The target is the bacterial mRNA interferase toxin YafQ: MRTIEYSTRFKKDYKRESKGQYRKTLDADLEAVLSLLLSDTPLPTKYKDHILIGNWGNYRECHIKPDLLLIYQLPDENTLSLARLGSHSELFS

The starting binder is an antibody Fv with a heavy and a light chain: VH: QVQLVQSGAEVKKPGASVKVSCKAFGYTNKLIAIHWVRQAPGQGLEWVGWISMRLPSKRYAQKFQGRVTMTRDTSISTAYMELSRLRSDDTAVYYCARFKPFTDSGPNSWGQGTMVTVSS VL: DIQMTQSPSSVSASVGDRVTIACQASQYIDNEVNWYQQRPGKAPQLLIYAASNLQSGVPSRFSGSGSGTDFTLTINSLQPEDFATYYCQQLLNYLATFGGGTKLEIK

Residues are numbered sequentially along each chain. Structures and outcomes alike are computed, reflecting predicted interface quality with no experiment behind them.

The site spans YafQ's N-terminal strand and two helices. At the start, heavy Phe102 sits among target Ile4, Tyr6, Phe10, Tyr14, Leu30, Leu34 and Leu82, while heavy Leu55 lies against target Glu31, Leu34 and Leu38. Heavy Arg54 pairs with target Glu31, and heavy Asp104 and light Glu32 with target Lys11. Each trial alters the best design so far, called the parent sequence.

## Trial 1

Do heavy Leu55Trp, Lys100Glu and Phe102Tyr sacrifice binding strength? Yes, predicted strength falls sharply, and no reliable complex emerges. Tyrosine may push a hydroxyl into the hydrophobic cluster, tryptophan may crowd the helix, and glutamate may repel target Asp27, but their effects cannot be separated.

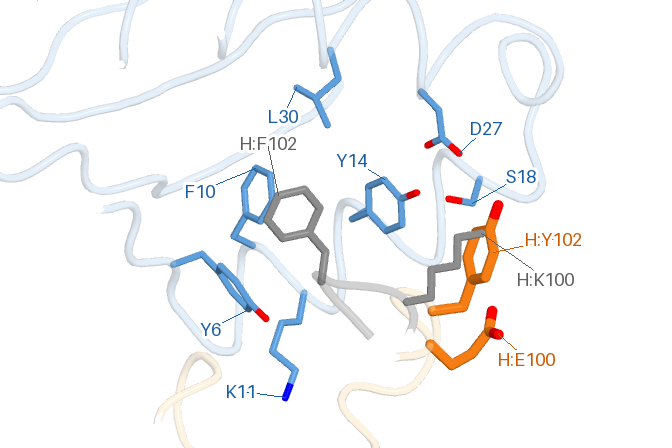
Heavy Phe102Tyr and Lys100Glu are overlaid on the parent pose near target Tyr6, Tyr14 and Asp27, with old side chains gray, new ones orange and target residues blue. In every panel, a dashed line is a polar contact in that particular model; the discussion ignores those that don't recur across predictions.

## Trial 2

What's the verdict on heavy Leu31Ile, Leu55Met and Phe102Ser? Unfavorable: predicted binding is much weaker, with no dependable placement. The first two changes are conservative, so suspicion falls on serine, which is too small and polar to replace a ring lying among hydrophobic side chains.

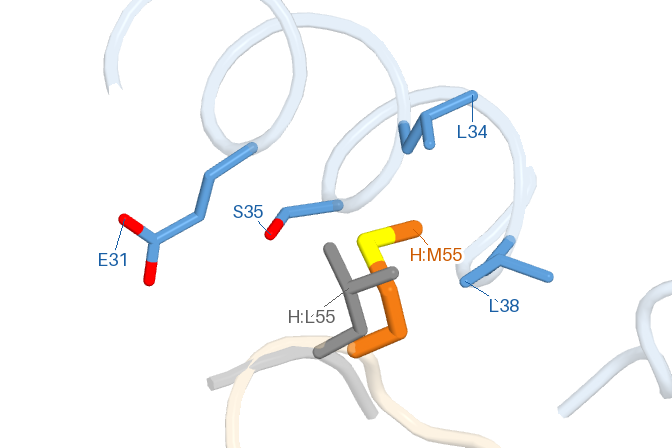
Heavy Leu55Met is overlaid on the parent pose beside target Glu31, Leu34 and Leu38.

## Trial 3

Should the combination of heavy Leu31Tyr, Pro56Trp and Asp104Glu be avoided? Yes, expected binding drops steeply, and the pose is uncertain. In the parent sequence, heavy Leu31 rests on target Asp27 and Glu31, and heavy Pro56 on target Met1 and Leu38. Large rings may not fit there, and the longer glutamate may disturb the salt bridge to target Lys11.

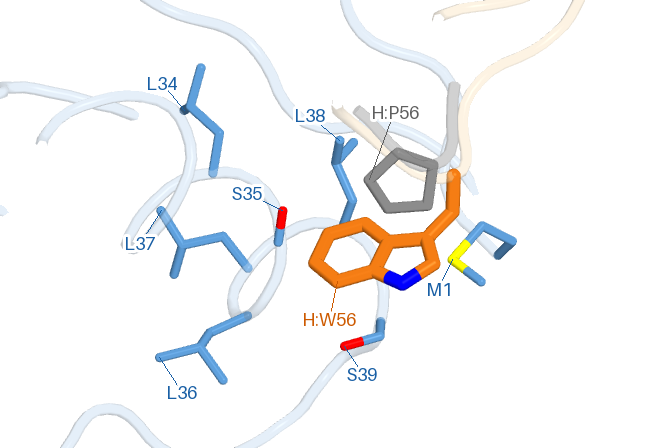
Heavy Pro56Trp is overlaid on the parent pose near target Met1, Ser35 and Leu38.

## Trial 4

Is heavy Lys30Arg tolerated without loss of affinity? Yes, and predicted affinity even improves greatly. This CDR-H1 lysine only grazes target Asp27, whereas arginine lies against target Ala28 and Glu31 and forms a salt bridge with the latter. Its longer reach and broad charged tip probably suit this acidic stretch of helix. Heavy Ser57 also gains a hydrogen bond to the backbone of target Arg2. The change is carried forward.

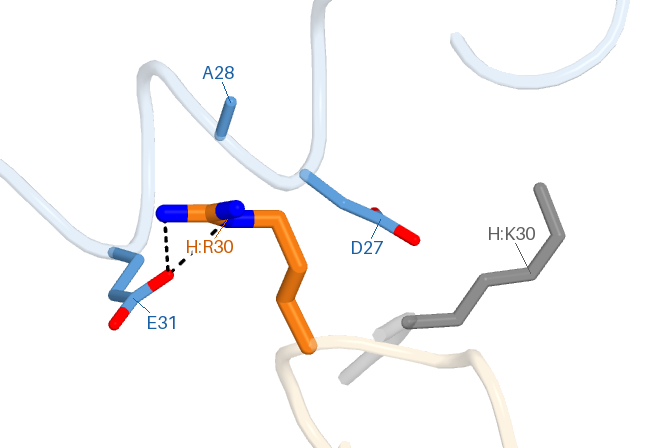
Heavy Lys30Arg is shown with target Asp27, Ala28 and Glu31.

## Trial 5

Do heavy Arg54Pro and Pro101Tyr make the binder stickier? No, it is predicted to be about equally sticky. Proline keeps contact with target Glu31 but gives up the salt bridge, while tyrosine settles against target Tyr6, which heavy Pro101 only brushes. Loss and gain may cancel, and neither change is kept.

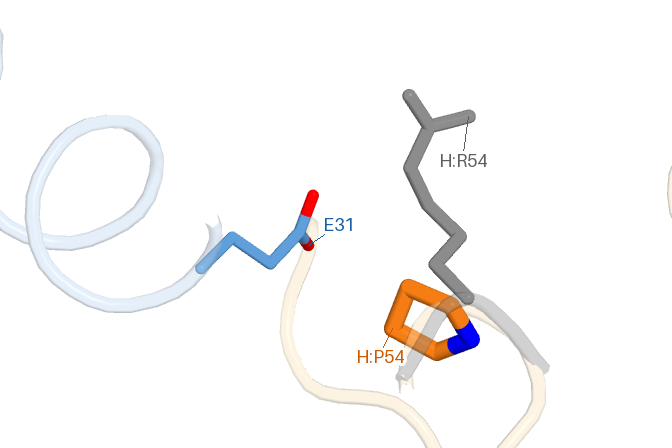
Heavy Arg54Pro is shown beside target Glu31.

## Trial 6

Do heavy Leu55Lys and Pro56Leu cost binding strength? Yes, the computed loss is large, and no trustworthy pose remains. These CDR-H2 positions cover target Leu34 and Leu38, a greasy surface likely to disfavor lysine's charge. Removing proline may also loosen the loop.

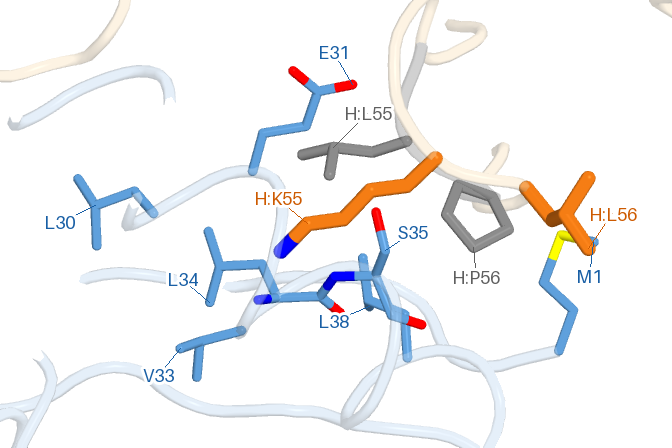
Heavy Leu55Lys and Pro56Leu are overlaid on the parent pose near target Met1, Leu34 and Leu38.

## Trial 7

What's the verdict on heavy Asn29Gln and Arg30Thr with light Asn93Thr? Unfavorable: modelled binding is weaker. Heavy Thr30 cannot replace arginine's salt bridge to target Glu31, and heavy Gln29 loses a faint touch on target Asp27. Light Thr93 gives up contact with target Glu5 and a hydrogen bond to the backbone of target Tyr6. Losses on either chain could be responsible.

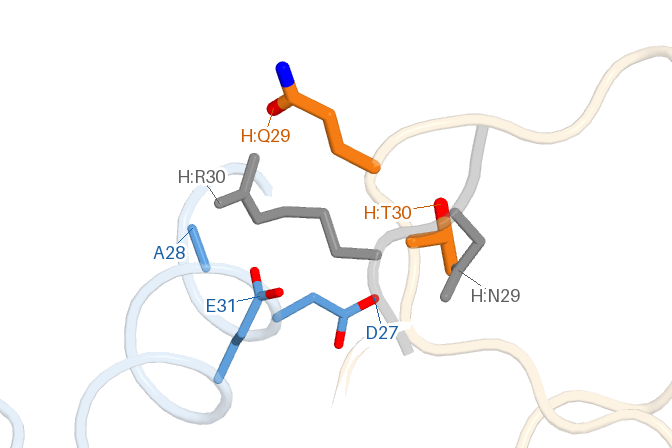
Heavy Arg30Thr and Asn29Gln appear with target Asp27, Ala28 and Glu31.

## Trial 8

Should heavy Pro101Met with light Glu32Asp be avoided? No, the pair greatly boosts predicted binding, and both enter the parent sequence. Their own contacts hardly explain it: methionine only skims target Ile4 and Tyr14, and aspartate keeps the salt bridge to target Lys11. The benefit may be indirect, since heavy Thr103 now meets target Tyr14, and new hydrogen bonds join heavy Lys58's backbone to target Thr3 and light Tyr94 to target Glu5.

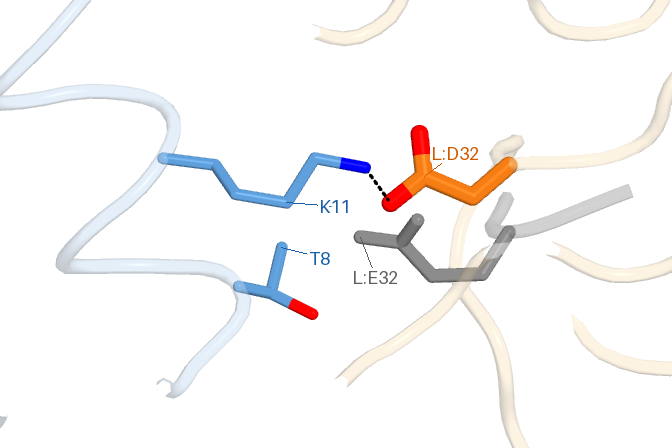
Light Glu32Asp is shown with target Thr8 and Lys11.

## Trial 9

Are heavy Asp104Gln and light Asn93Trp tolerated without loss of affinity? Yes, expected affinity is essentially unchanged. Glutamine touches target Lys11 but forfeits aspartate's salt bridge, which in this parent sequence goes to target Lys15. Tryptophan spreads over target Glu5, Tyr6 and Ser7, with a backbone hydrogen bond to Tyr6, perhaps compensating. The parent sequence stays.

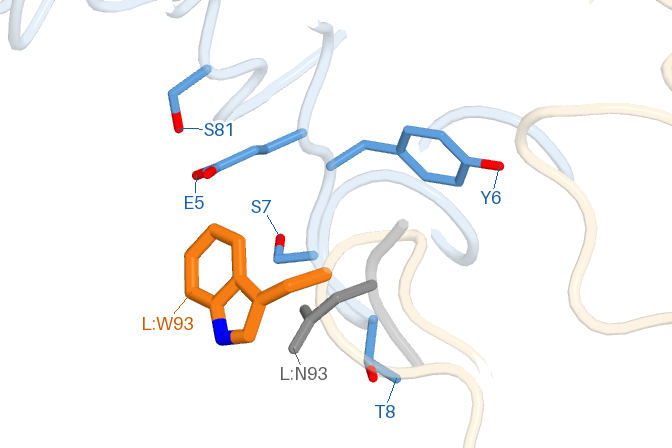
Light Asn93Trp appears with target Glu5, Tyr6 and Ser7.

## Trial 10

Do heavy Leu55Phe and Pro56Leu with light Asn93Val make the binder stickier? No, it is predicted to be far less sticky. Phenylalanine reaches target Ile4 but leaves Glu31 and Ser35, and heavy Leu56 trades target Ser35 and Leu38 for Met1. Valine gains contact with target Tyr6 and Lys11, yet CDR-H1 loses some of its hold on the helix, suggesting that a bulkier CDR-H2 unsettles its neighbor.

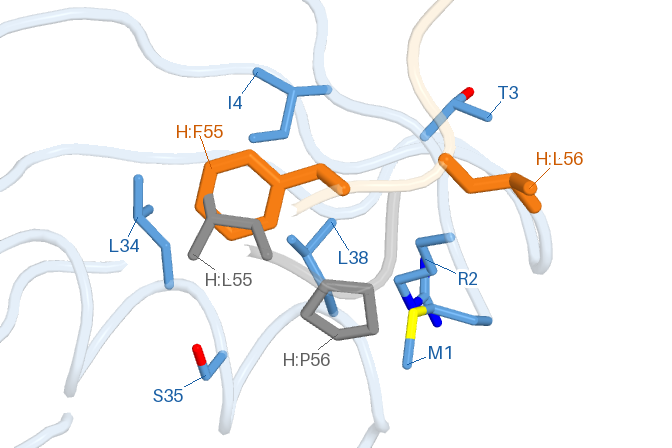
Heavy Leu55Phe and Pro56Leu are shown with target Met1, Ile4, Leu34 and Leu38.

## Trial 11

Do heavy Arg54Glu, Lys100Pro and Met101Arg sacrifice binding strength? Yes, predicted strength falls a long way, leaving no credible pose. In the parent sequence, heavy Arg54 pairs with target Glu31, while heavy Lys100 pairs with target Asp27 and hydrogen-bonds to target Tyr14. The changes remove both of those positive charges and probably set one acid against another.

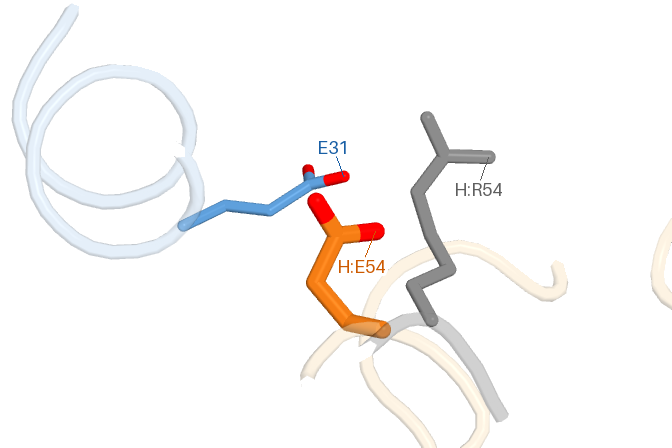
Heavy Arg54Glu is overlaid on the parent pose beside target Glu31.

## Trial 12

What's the verdict on heavy Arg59Gln and Pro107Phe with light Tyr94Leu? Favorable: computed binding is stronger, and all three are kept. Glutamine stays on target Thr3 but loses a salt bridge to target Glu5, and leucine meets target Tyr6 in place of tyrosine's contacts with Ile4 and Glu5. Heavy position 107 has no lasting target contact before or after. Light Asn93 regains target Glu5 and the hydrogen bond to Tyr6's backbone, which may help, but this mixed exchange leaves the cause unclear.

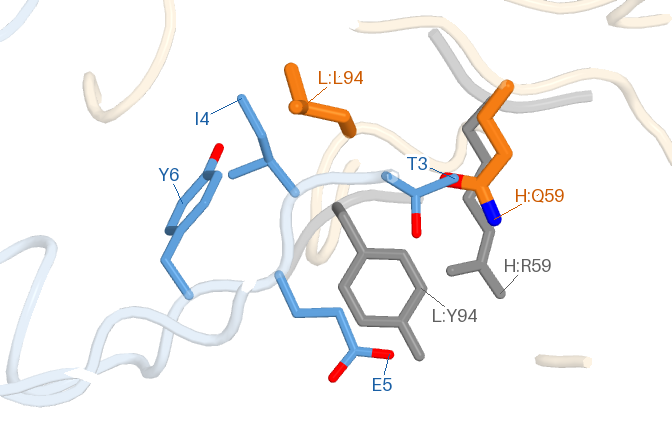
Light Tyr94Leu and heavy Arg59Gln appear with target Thr3, Ile4, Glu5 and Tyr6.

## Trial 13

Should light Leu94Phe be avoided? Not necessarily; it is predicted to be neutral. The ring keeps leucine's contact with target Tyr6 and adds Ile4, so this CDR-L3 position seems to accept either hydrophobic side chain. Leucine stays.

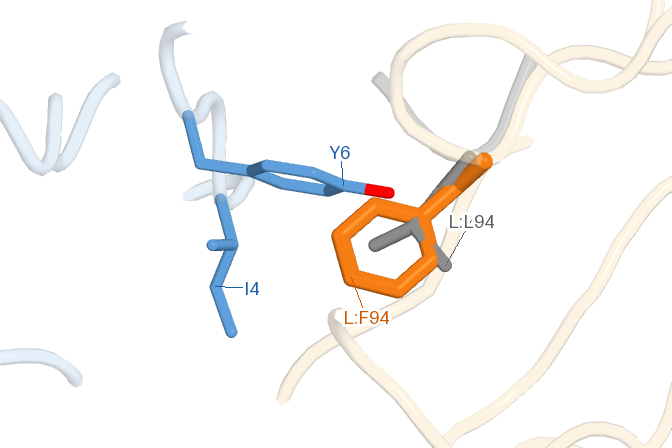
Light Leu94Phe is shown with target Ile4 and Tyr6.

## Trial 14

Are heavy Leu31Met, Pro56Met and Ser57Lys tolerated without loss of affinity? No, modelled affinity declines. Heavy Met31 exchanges target Tyr14 for Glu31, and heavy Met56 leaves target Ser35 and Leu38. Lysine retains the hydrogen bond to target Arg2's backbone but loses serine's contacts with target Ile4 and Leu38. Heavy Leu55 also slips off target Leu38, so uncovering that residue is a plausible cause.

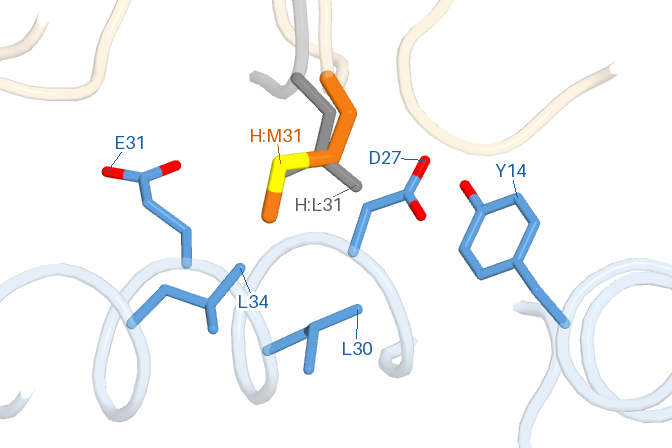
Heavy Leu31Met appears with target Tyr14, Asp27, Leu30 and Glu31.

## Trial 15

Does heavy Asn29Asp make the binder stickier? No, expected binding is about the same. Asparagine's hydrogen bond to target Asp27 disappears and aspartate finds no stable partner, which suggests that the bond contributes little. The parent sequence stands.

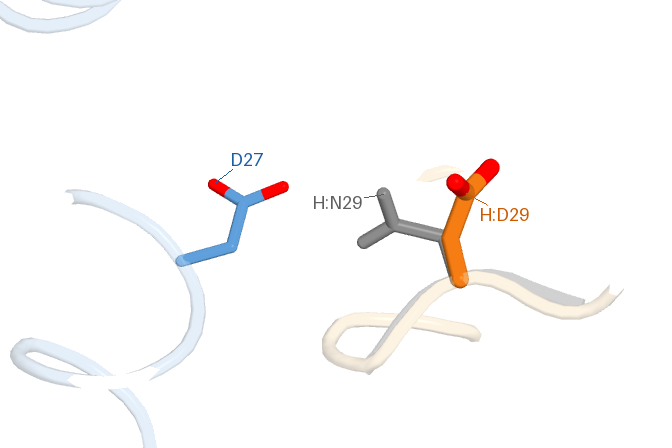
Heavy Asn29Asp is shown with target Asp27.

## Trial 16

Does heavy Leu55Asp sacrifice binding strength? Yes, predicted strength is lost. Leucine lies along target Glu31, Leu34, Ser35 and Leu38. With aspartate the pose shifts, and the residue meets target Thr3 and Ile4, hydrogen-bonding to the latter's backbone. A short, charged side chain probably suits the hydrophobic helix face poorly.

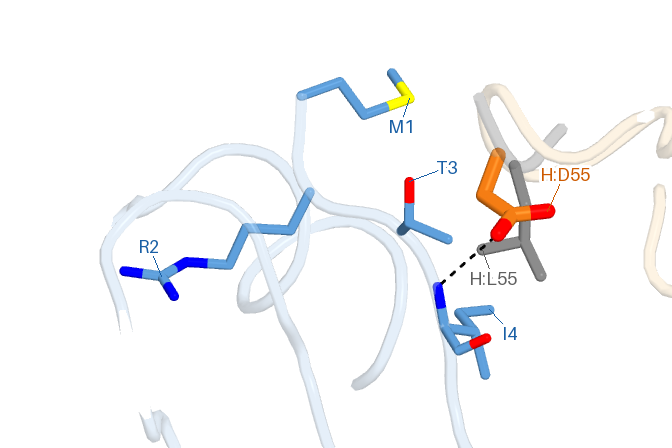
Heavy Leu55Asp is shown near target Thr3 and Ile4, with the parent binder overlaid on the new pose.

## The resulting design

The best design comes from trial 12, with a confidently modelled interface and far better predicted binding than the start. It carries heavy Lys30Arg, Arg59Gln, Pro101Met and Pro107Phe, and light Glu32Asp and Tyr94Leu.

Its sequence is: VH: QVQLVQSGAEVKKPGASVKVSCKAFGYTNRLIAIHWVRQAPGQGLEWVGWISMRLPSKQYAQKFQGRVTMTRDTSISTAYMELSRLRSDDTAVYYCARFKMFTDSGFNSWGQGTMVTVSS VL: DIQMTQSPSSVSASVGDRVTIACQASQYIDNDVNWYQQRPGKAPQLLIYAASNLQSGVPSRFSGSGSGTDFTLTINSLQPEDFATYYCQQLLNLLATFGGGTKLEIK

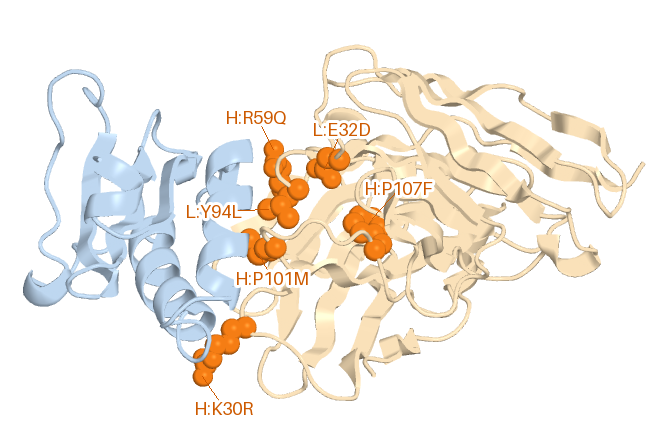
The final complex shows the target in pale blue and the binder in pale orange, with side chains that differ from the start as orange spheres.

What does YafQ want from a binder? The predictions favor a hydrophobic center, with heavy Phe102 among target Tyr6, Phe10, Tyr14, Leu34 and Leu82, and heavy Leu55, Pro56 and Ser57 covering target Leu38. Around it they favor complementary charges: heavy Arg30 and Arg54 at target Glu31, heavy Lys100 at target Asp27, and heavy Asp104 and light Asp32 at target Lys11. Along the strand, light Asn93 bonds to the target's backbone, and light position 94 takes leucine or phenylalanine.

Arginine at heavy 30 and leucine at heavy 55 have the clearest support, because single changes isolate them. The salt bridges from heavy 54 and 104 appear replaceable when other contacts are gained. The predictions argue against charge at heavy 55 and, on evidence from combined changes only, against larger residues at heavy 55 and 56, polar groups at heavy 102, and an acid facing target Glu31.